A binder for this site on a TIGR03618 family F420-dependent PPOX class oxidoreductase from Actinomycetota has a mixed chemical problem to solve. It must cover a patch of aromatic and methionine side chains while accommodating the charged groups around it.

Target sequence: MSRRGIIRMTEAEVESYLTSGRDLQVASINADGTPHLVTMWFALVDGDLCFWTYGRSQKIVNLQRDPRVTVLVADGDVYEQLRGVSVAGTATVIEDRDEVNAIGEAVFEKYWMPITDEAVREGVHAMGAKRLGVRISLDKVVSWDHSKLEGAY

Starting 92-residue minibinder: HPETNEEKLRRLAERMLADPAAENVGELAFLVSEAVDLGEPTLEDGRYARDFMEEVQRKMPASPDANSHPNRVAATELMMMLSEVKAWIKRQ

Here is the predicted structure of the unmutated complex.
């Protein structure tokens, strides 16, 4: 088995890795063709990678003009610990309030707590009043987990 | 001169510290979001916003109606805004 095949994550491992509280790097394309790169919190919603953000932000302006997007979650301090997932694709900008709120709830539950109080749910929705959602299908995934090299025979 | 986003934030901060009962939490959320997403806030702006929101958060439970539904809604927004500002500061 090649080194690339050894370190590749399974689909289940990718999903598990993406449920952790790590940051998402989001790259979009500026009008002049240069990259715009920002850090977002995100969640998996029905198998798609989703985040929400202020509707007038540069990343929303970019994705509405050119939906090409690349995202990255990565960690590790030394070679043997390097892990990451990169997804390249096209973004869908979500304007429907129910869908945006569902994304916001998923992000909230991932990074804060389960929603068991309707006042908390309303607070999440209020936080999202001027936000739009972004959905990215996990179609073109590249992954690596260097800890698998230690388990290779 | 027109009031800058920093000046608006400081004015709102002082008013909310004087009366922390959920007033203008929505306006605060809007100003912080606008400063972070549209402006290029300085690290000092972020630290000021963090310190202000921590003070409001500390005072809100002492309010006579702290557990009312509207105040729990506002507390959630404040918690989320504070977390986002702290994360932004950490990344700088």
């Amino acid at each position: 088995m090649s080194r690339r095949g050894i370190i590749r994550m399974t689909e289940a491992e990718v999903e598990s890795y993406l449920t952790s509280g790590r940051d998402l790097q989001v790259a979009s394309i500026n009008a002049d063709g240069t990259p715009h790169l920002v850090t977002m919190w995100f969640a998996l919603v029905d198998g798609d990678l989703c985040f929400w953000t202020y509707g007038r932000s540069q990343k929303i302006v970019n994705l509405q003009r050119d939906p090409r997007v690349t995202v990255l979650v990565a960690d590790g301090d030394v070679y043997e610990q390097l892990r990451g997932v990169s997804v390249a694709g096209t973004a869908t900008v979500i304007e429907d309030r129910d869908e945006v709120n569902a994304i916001g709830e998923a992000v909230f539950e991932k990074y804060w707590m389960p929603i068991t109080d309707e006042a908390v749910r309303e607070g999440v929705h209020a936080m999202g009043a001027k936000r739009l959602g972004v959905r990215i299908s996990l179609d073109k995934v590249v992954s690596w987990d260097h800890s698998k090299l230690e388990g290779a025979y | 001169h027109p009031e800058t986003n920093e000046e608006k934030l400081r004015r709102l901060a002082e008013r909310m510290l004087a009366d922390p009962a959920a007033e203008n939490v929505g306006e605060l959320a809007f100003l912080v979001s606008e400063a972070v997403d549209l402006g290029e806030p300085t690290l000092e702006d972020g630290r000021y916003a963090r310190d202000f929101m921590e003070e409001v958060q500390r005072k809100m439970p002492a309010s006579p109606d702290a557990n009312s539904h509207p105040n729990r809604v506002a507390a959630t927004e404040l918690m989320m805004m504070l977390s986002e500002v702290k994360a932004w500061i950490k990344r700088q």

All structures and effects on binding described here come from computation, not experiment. Initially, binder helix 4 supplies most of the interface, with helix 2 alongside. Each design is built on the best so far, which I call the reference, and compared with it.

## Design 1: D37→N

Binder D37, on helix 2, rests against target Y54 and S57. In the D37→N variant, the binder's predicted hold on the target is essentially unchanged. The asparagine only grazes Y54, but binder E34 gains a hydrogen bond to that tyrosine, which may compensate. D37 stays.

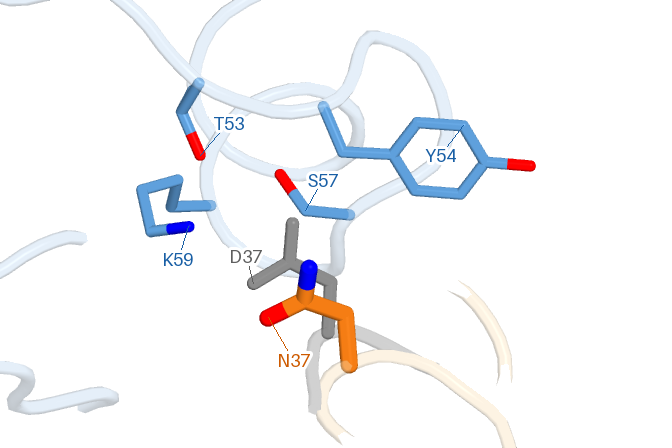
D37→N near target T53, Y54, S57 and K59, with the old side chain gray, the new one orange and target residues blue. In every panel, a dashed line is a polar contact in that particular model; the text counts only contacts that most of the models share.

## Design 2: M81→A

Binder M81, on helix 4, lies against target M127. With M81→A in place, predicted binding is far stronger than for the reference. Alanine hardly reaches M127, and binder E84 leaves target W41. On helix 2, however, S33 gains a hydrogen bond to target R131, while E34 meets target Y54 and forms a salt bridge with R56. Removing bulk plausibly lets that helix settle against the target. This becomes the reference.

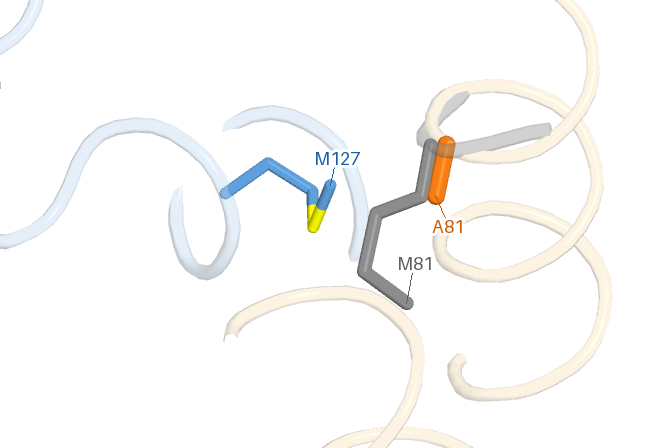
M81→A beside target M127.

## Design 3: D37→G

Binder D37 now hydrogen-bonds to target T53 and the Y54 backbone, and pairs with K59. Computed binding by the D37→G variant resembles that of the reference. Glycine gives up those bonds, but gains elsewhere, including a salt bridge from binder E34 to target K130, may offset the loss. D37 is retained.

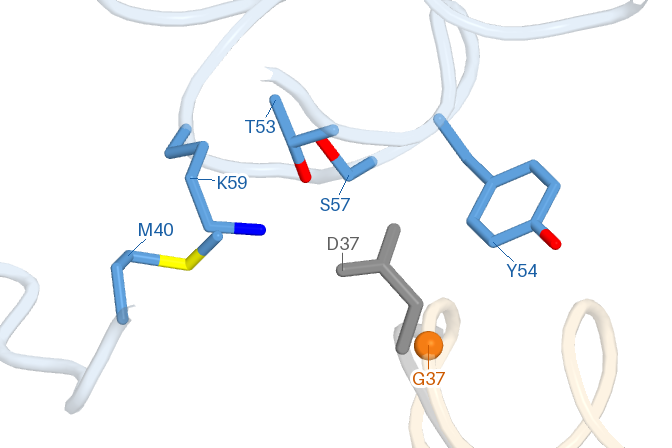
D37→G among target M40, T53, Y54, S57 and K59.

## Design 4: H69→W and T76→V

On binder helix 4, H69 touches target A119 and hydrogen-bonds to E122, while T76 sits against target F108, V120 and G123. With both substitutions, the binder is predicted to bind far less readily. The model cannot place it reliably, so there are no new contacts to interpret. Tryptophan's bulk or the loss of threonine's hydroxyl could be responsible, but the pair cannot be separated. Neither is kept.

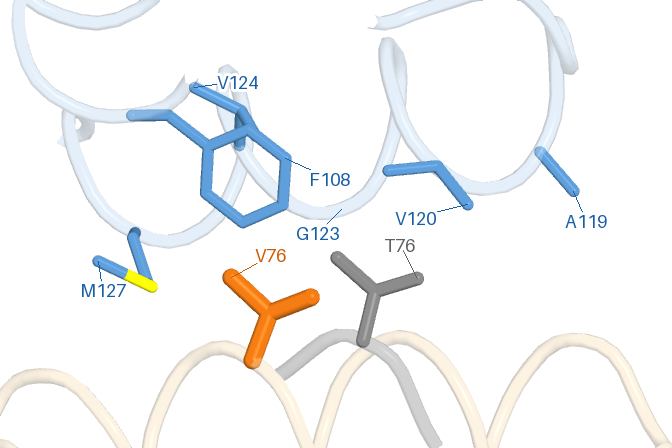
T76→V with target F108, A119, V120, G123, V124 and M127.

## Design 5: F52→A

Binder F52, on helix 3, makes no lasting contact with the target. In the F52→A variant, the modelled hold is stronger. Alanine makes none either, so the contacts do not explain the gain. The substitution joins M81→A in the reference.

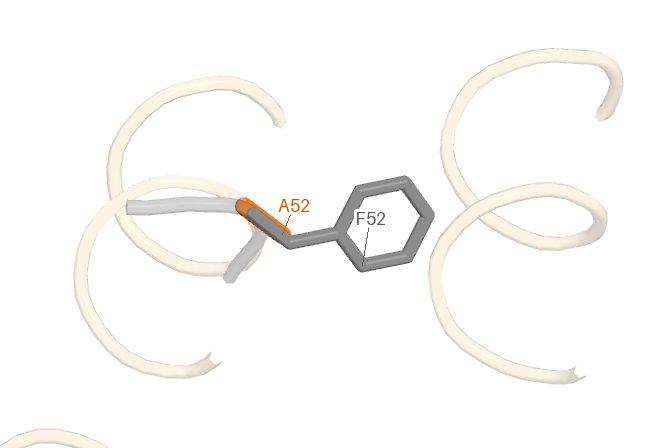
F52→A, with no target residue near enough to draw.

## Design 6: P61→A

Binder P61, also on helix 3, likewise lies outside the interface. With P61→A in place, expected binding is about the same as for the reference. Alanine finds no target partner, and binder A29 loses contact with target M127 at no evident cost. The reference stands.

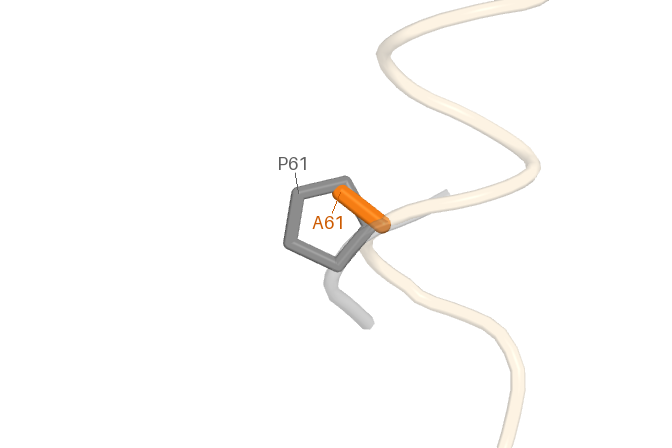
P61→A, with no target residue within drawing range.

## Design 7: V73→N

Binder V73, on helix 4, nestles against target A119 and E122. Predicted binding by the V73→N variant falls far behind that of the reference. The binder shifts, asparagine finds no stable partner, and binder H69 loses both A119 and E122. Binder A29 also leaves target M127. Nonpolar packing here probably anchors this end of the helix, a poor job for an amide that is costly to remove from water. V73 stays.

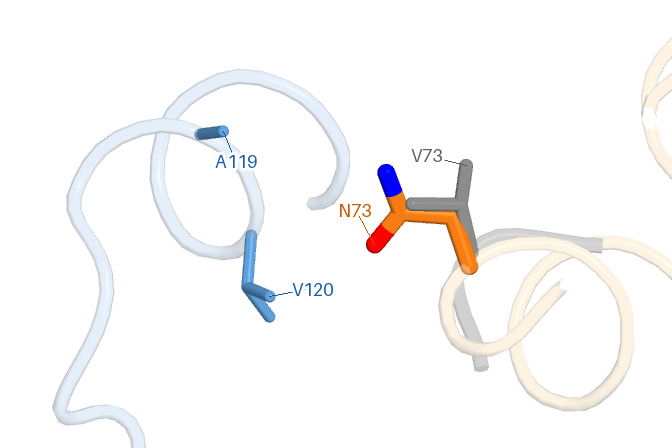
V73→N near target A119 and V120, with the old binder laid onto the new pose.

## Design 8: D37→S

Binder D37 still engages target T53, Y54 and K59. Given D37→S, the binder is expected to bind much as before. Serine keeps the T53 hydrogen bond and Y54 contact but loses the backbone bond and salt bridge, while binder F30 picks up target A129. Together with the asparagine and glycine results, this suggests that the charge is dispensable. The reference is unchanged.

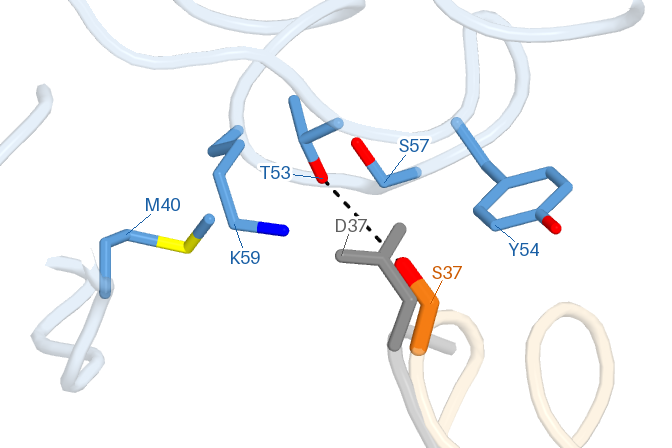
D37→S among target M40, T53, Y54, S57 and K59.

## Design 9: M16→A and P61→A

Neither binder M16, on helix 1, nor P61 consistently touches the target. In the double variant, the predicted hold is stronger. Both alanines remain outside the interface. Binder F30 trades target K130 for A126, and binder A29 loses target M127, which hardly explains the gain. Since P61→A alone is neutral, M16→A probably matters, either by itself or in combination. Both are carried forward.

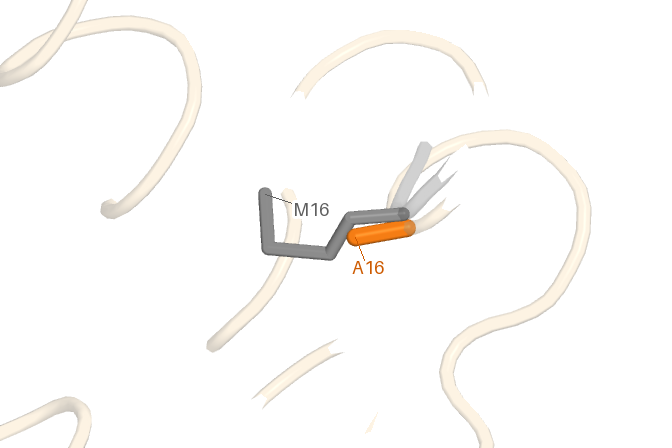
M16→A, with no target residue close enough to show.

## Design 10: F30→Q and S83→G

Binder F30 leans on target A126 and M127, while binder S83 touches target W41 and W112, hydrogen-bonding to the latter. With both substitutions in place, computed binding is about the same as for the reference. The new residues only brush the target, and that hydrogen bond disappears. New contacts from binder E77 to target A126 and binder E84 to target W112 may make up the difference. Neither substitution is adopted.

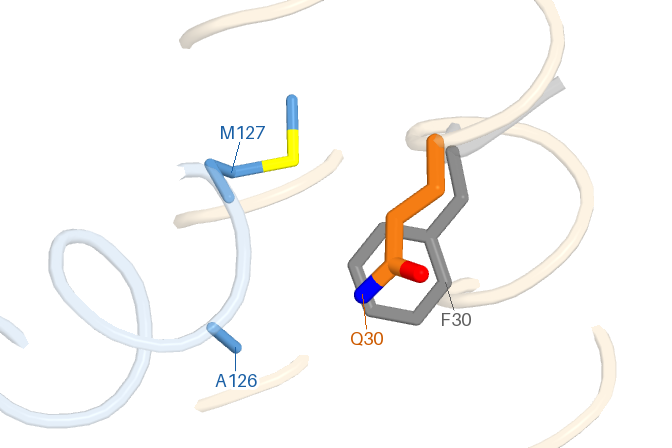
F30→Q beside target A126 and M127.

## Design 11: E77→Q

Binder E77, on helix 4, lies over target G123 and M127. Modelled binding by the E77→Q variant resembles that of the reference. Glutamine keeps both contacts and adds A126, while binder E34 loses its salt bridge to target K130 amid other small rearrangements. E77 has no charged target partner, which may be why a similarly sized amide serves equally well. E77 stays.

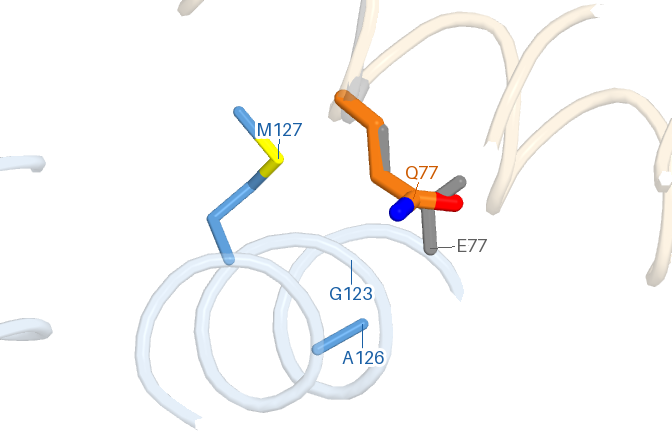
E77→Q with target G123, A126 and M127.

## Design 12: T76→I and M79→F

Binder T76 contacts target F108, V120 and G123, and binder M79 fits against target F108, W112 and M113. Carrying both substitutions, the binder is predicted to bind as before. Phenylalanine retains methionine's partners, but isoleucine loses F108. Binder M80 leaves target W112 and binder S83 loses its hydrogen bond there, while binder S33 gains one to target Y54. The added bulk seems to redistribute contacts without improving the fit. The pair is set aside.

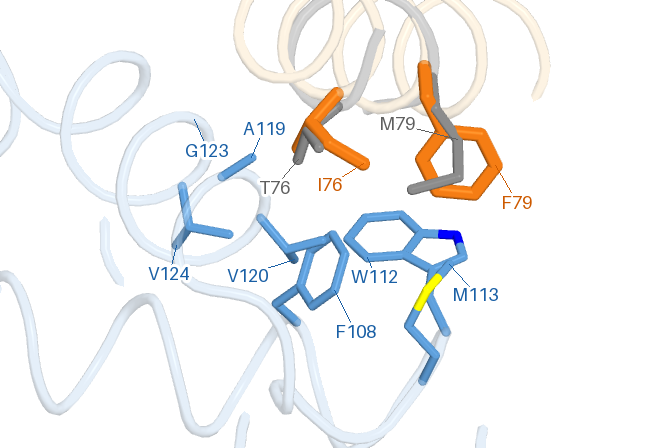
T76→I and M79→F with target F108, W112, M113, A119, V120, G123 and V124.

## Design 13: T76→I and E77→P

Binder T76 and E77 both cover target G123, the former also reaching F108 and V120, the latter M127. In this double variant, the computed hold is roughly unchanged. Isoleucine keeps threonine's partners and adds target V124, and proline keeps glutamate's. Proline usually strains a helix, so extra packing could be masking a cost, though this design cannot tell us. Neither is retained.

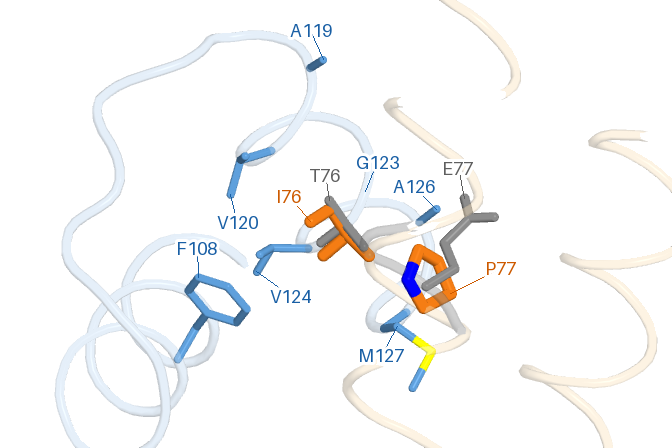
T76→I and E77→P with target F108, A119, V120, G123, V124, A126 and M127.

## Design 14: S83→T

Binder S83 sits against target W41 and hydrogen-bonds to W112. With S83→T in place, predicted binding is on a par with the reference. Threonine preserves these interactions, presumably because it keeps the hydroxyl and there is room for its methyl group. S83 stays.

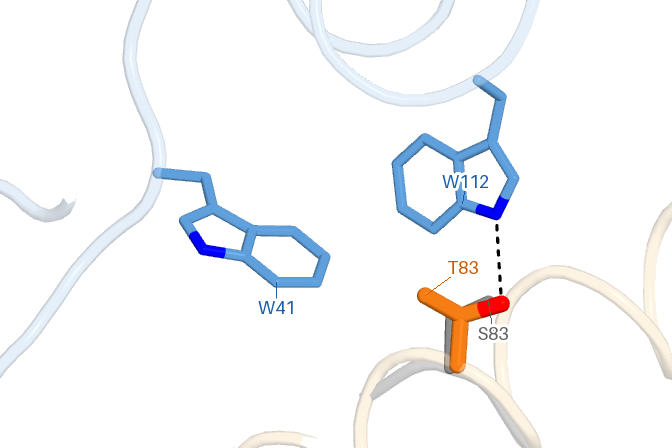
S83→T beside target W41 and W112.

## Design 15: E34→Y and V73→I

Binder E34 touches target Y54 and forms salt bridges with R56 and K130, while binder V73 meets target A119 and E122. Expected binding by this variant resembles that of the reference. Tyrosine keeps only Y54, and binder L38 and E40 also let go of target R56. Isoleucine retains valine's partners, consistent with a nonpolar preference there. The contacts do not explain why the lost salt bridges bring no net penalty. Neither substitution is kept.

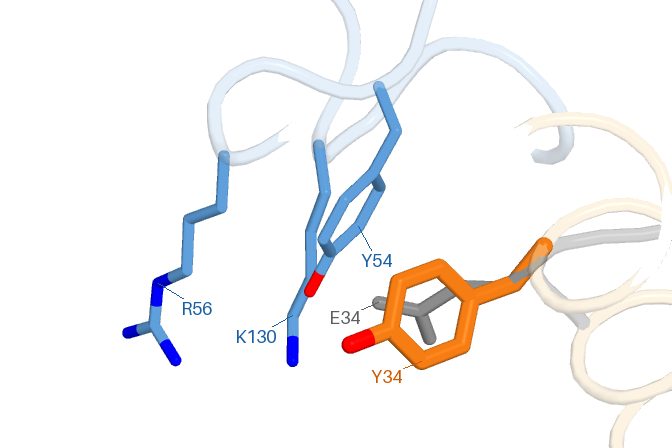
E34→Y near target Y54, R56 and K130.

## What the target wants

The best overall is design 9, carrying M16→A, F52→A, P61→A and M81→A. It is predicted to bind far better than the start, with a confidently modelled interface.

Final sequence: HPETNEEKLRRLAERALADPAAENVGELAFLVSEAVDLGEPTLEDGRYARDAMEEVQRKMAASPDANSHPNRVAATELMMALSEVKAWIKRQ

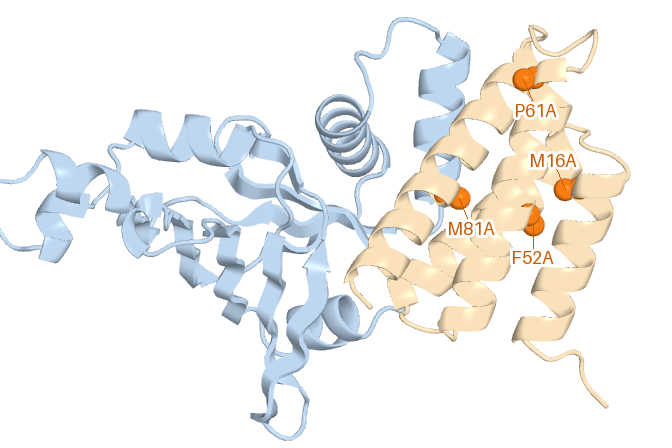
The final complex, with the target pale blue, the binder pale orange and side chains that differ from the start as orange spheres.

The predictions favor a helix that lays T76, M79 and M80 across the target's hydrophobic patch around F108, W112 and M127. They favor a branched nonpolar side chain at binder position 73 and a small one at 81. Around this core, binder R72, E84 and R91 pair with target D117, R131 and D23, respectively, though no substitution tests those bridges.

Helix 2 adds polar contacts that look more forgiving, particularly at binder position 37. Positions 77 and 83 also accept conservative replacements. The alanines away from the interface are favored as a set, for reasons the contacts do not reveal. The predictions argue against methionine at 81, asparagine at 73, and tryptophan at 69 combined with valine at 76.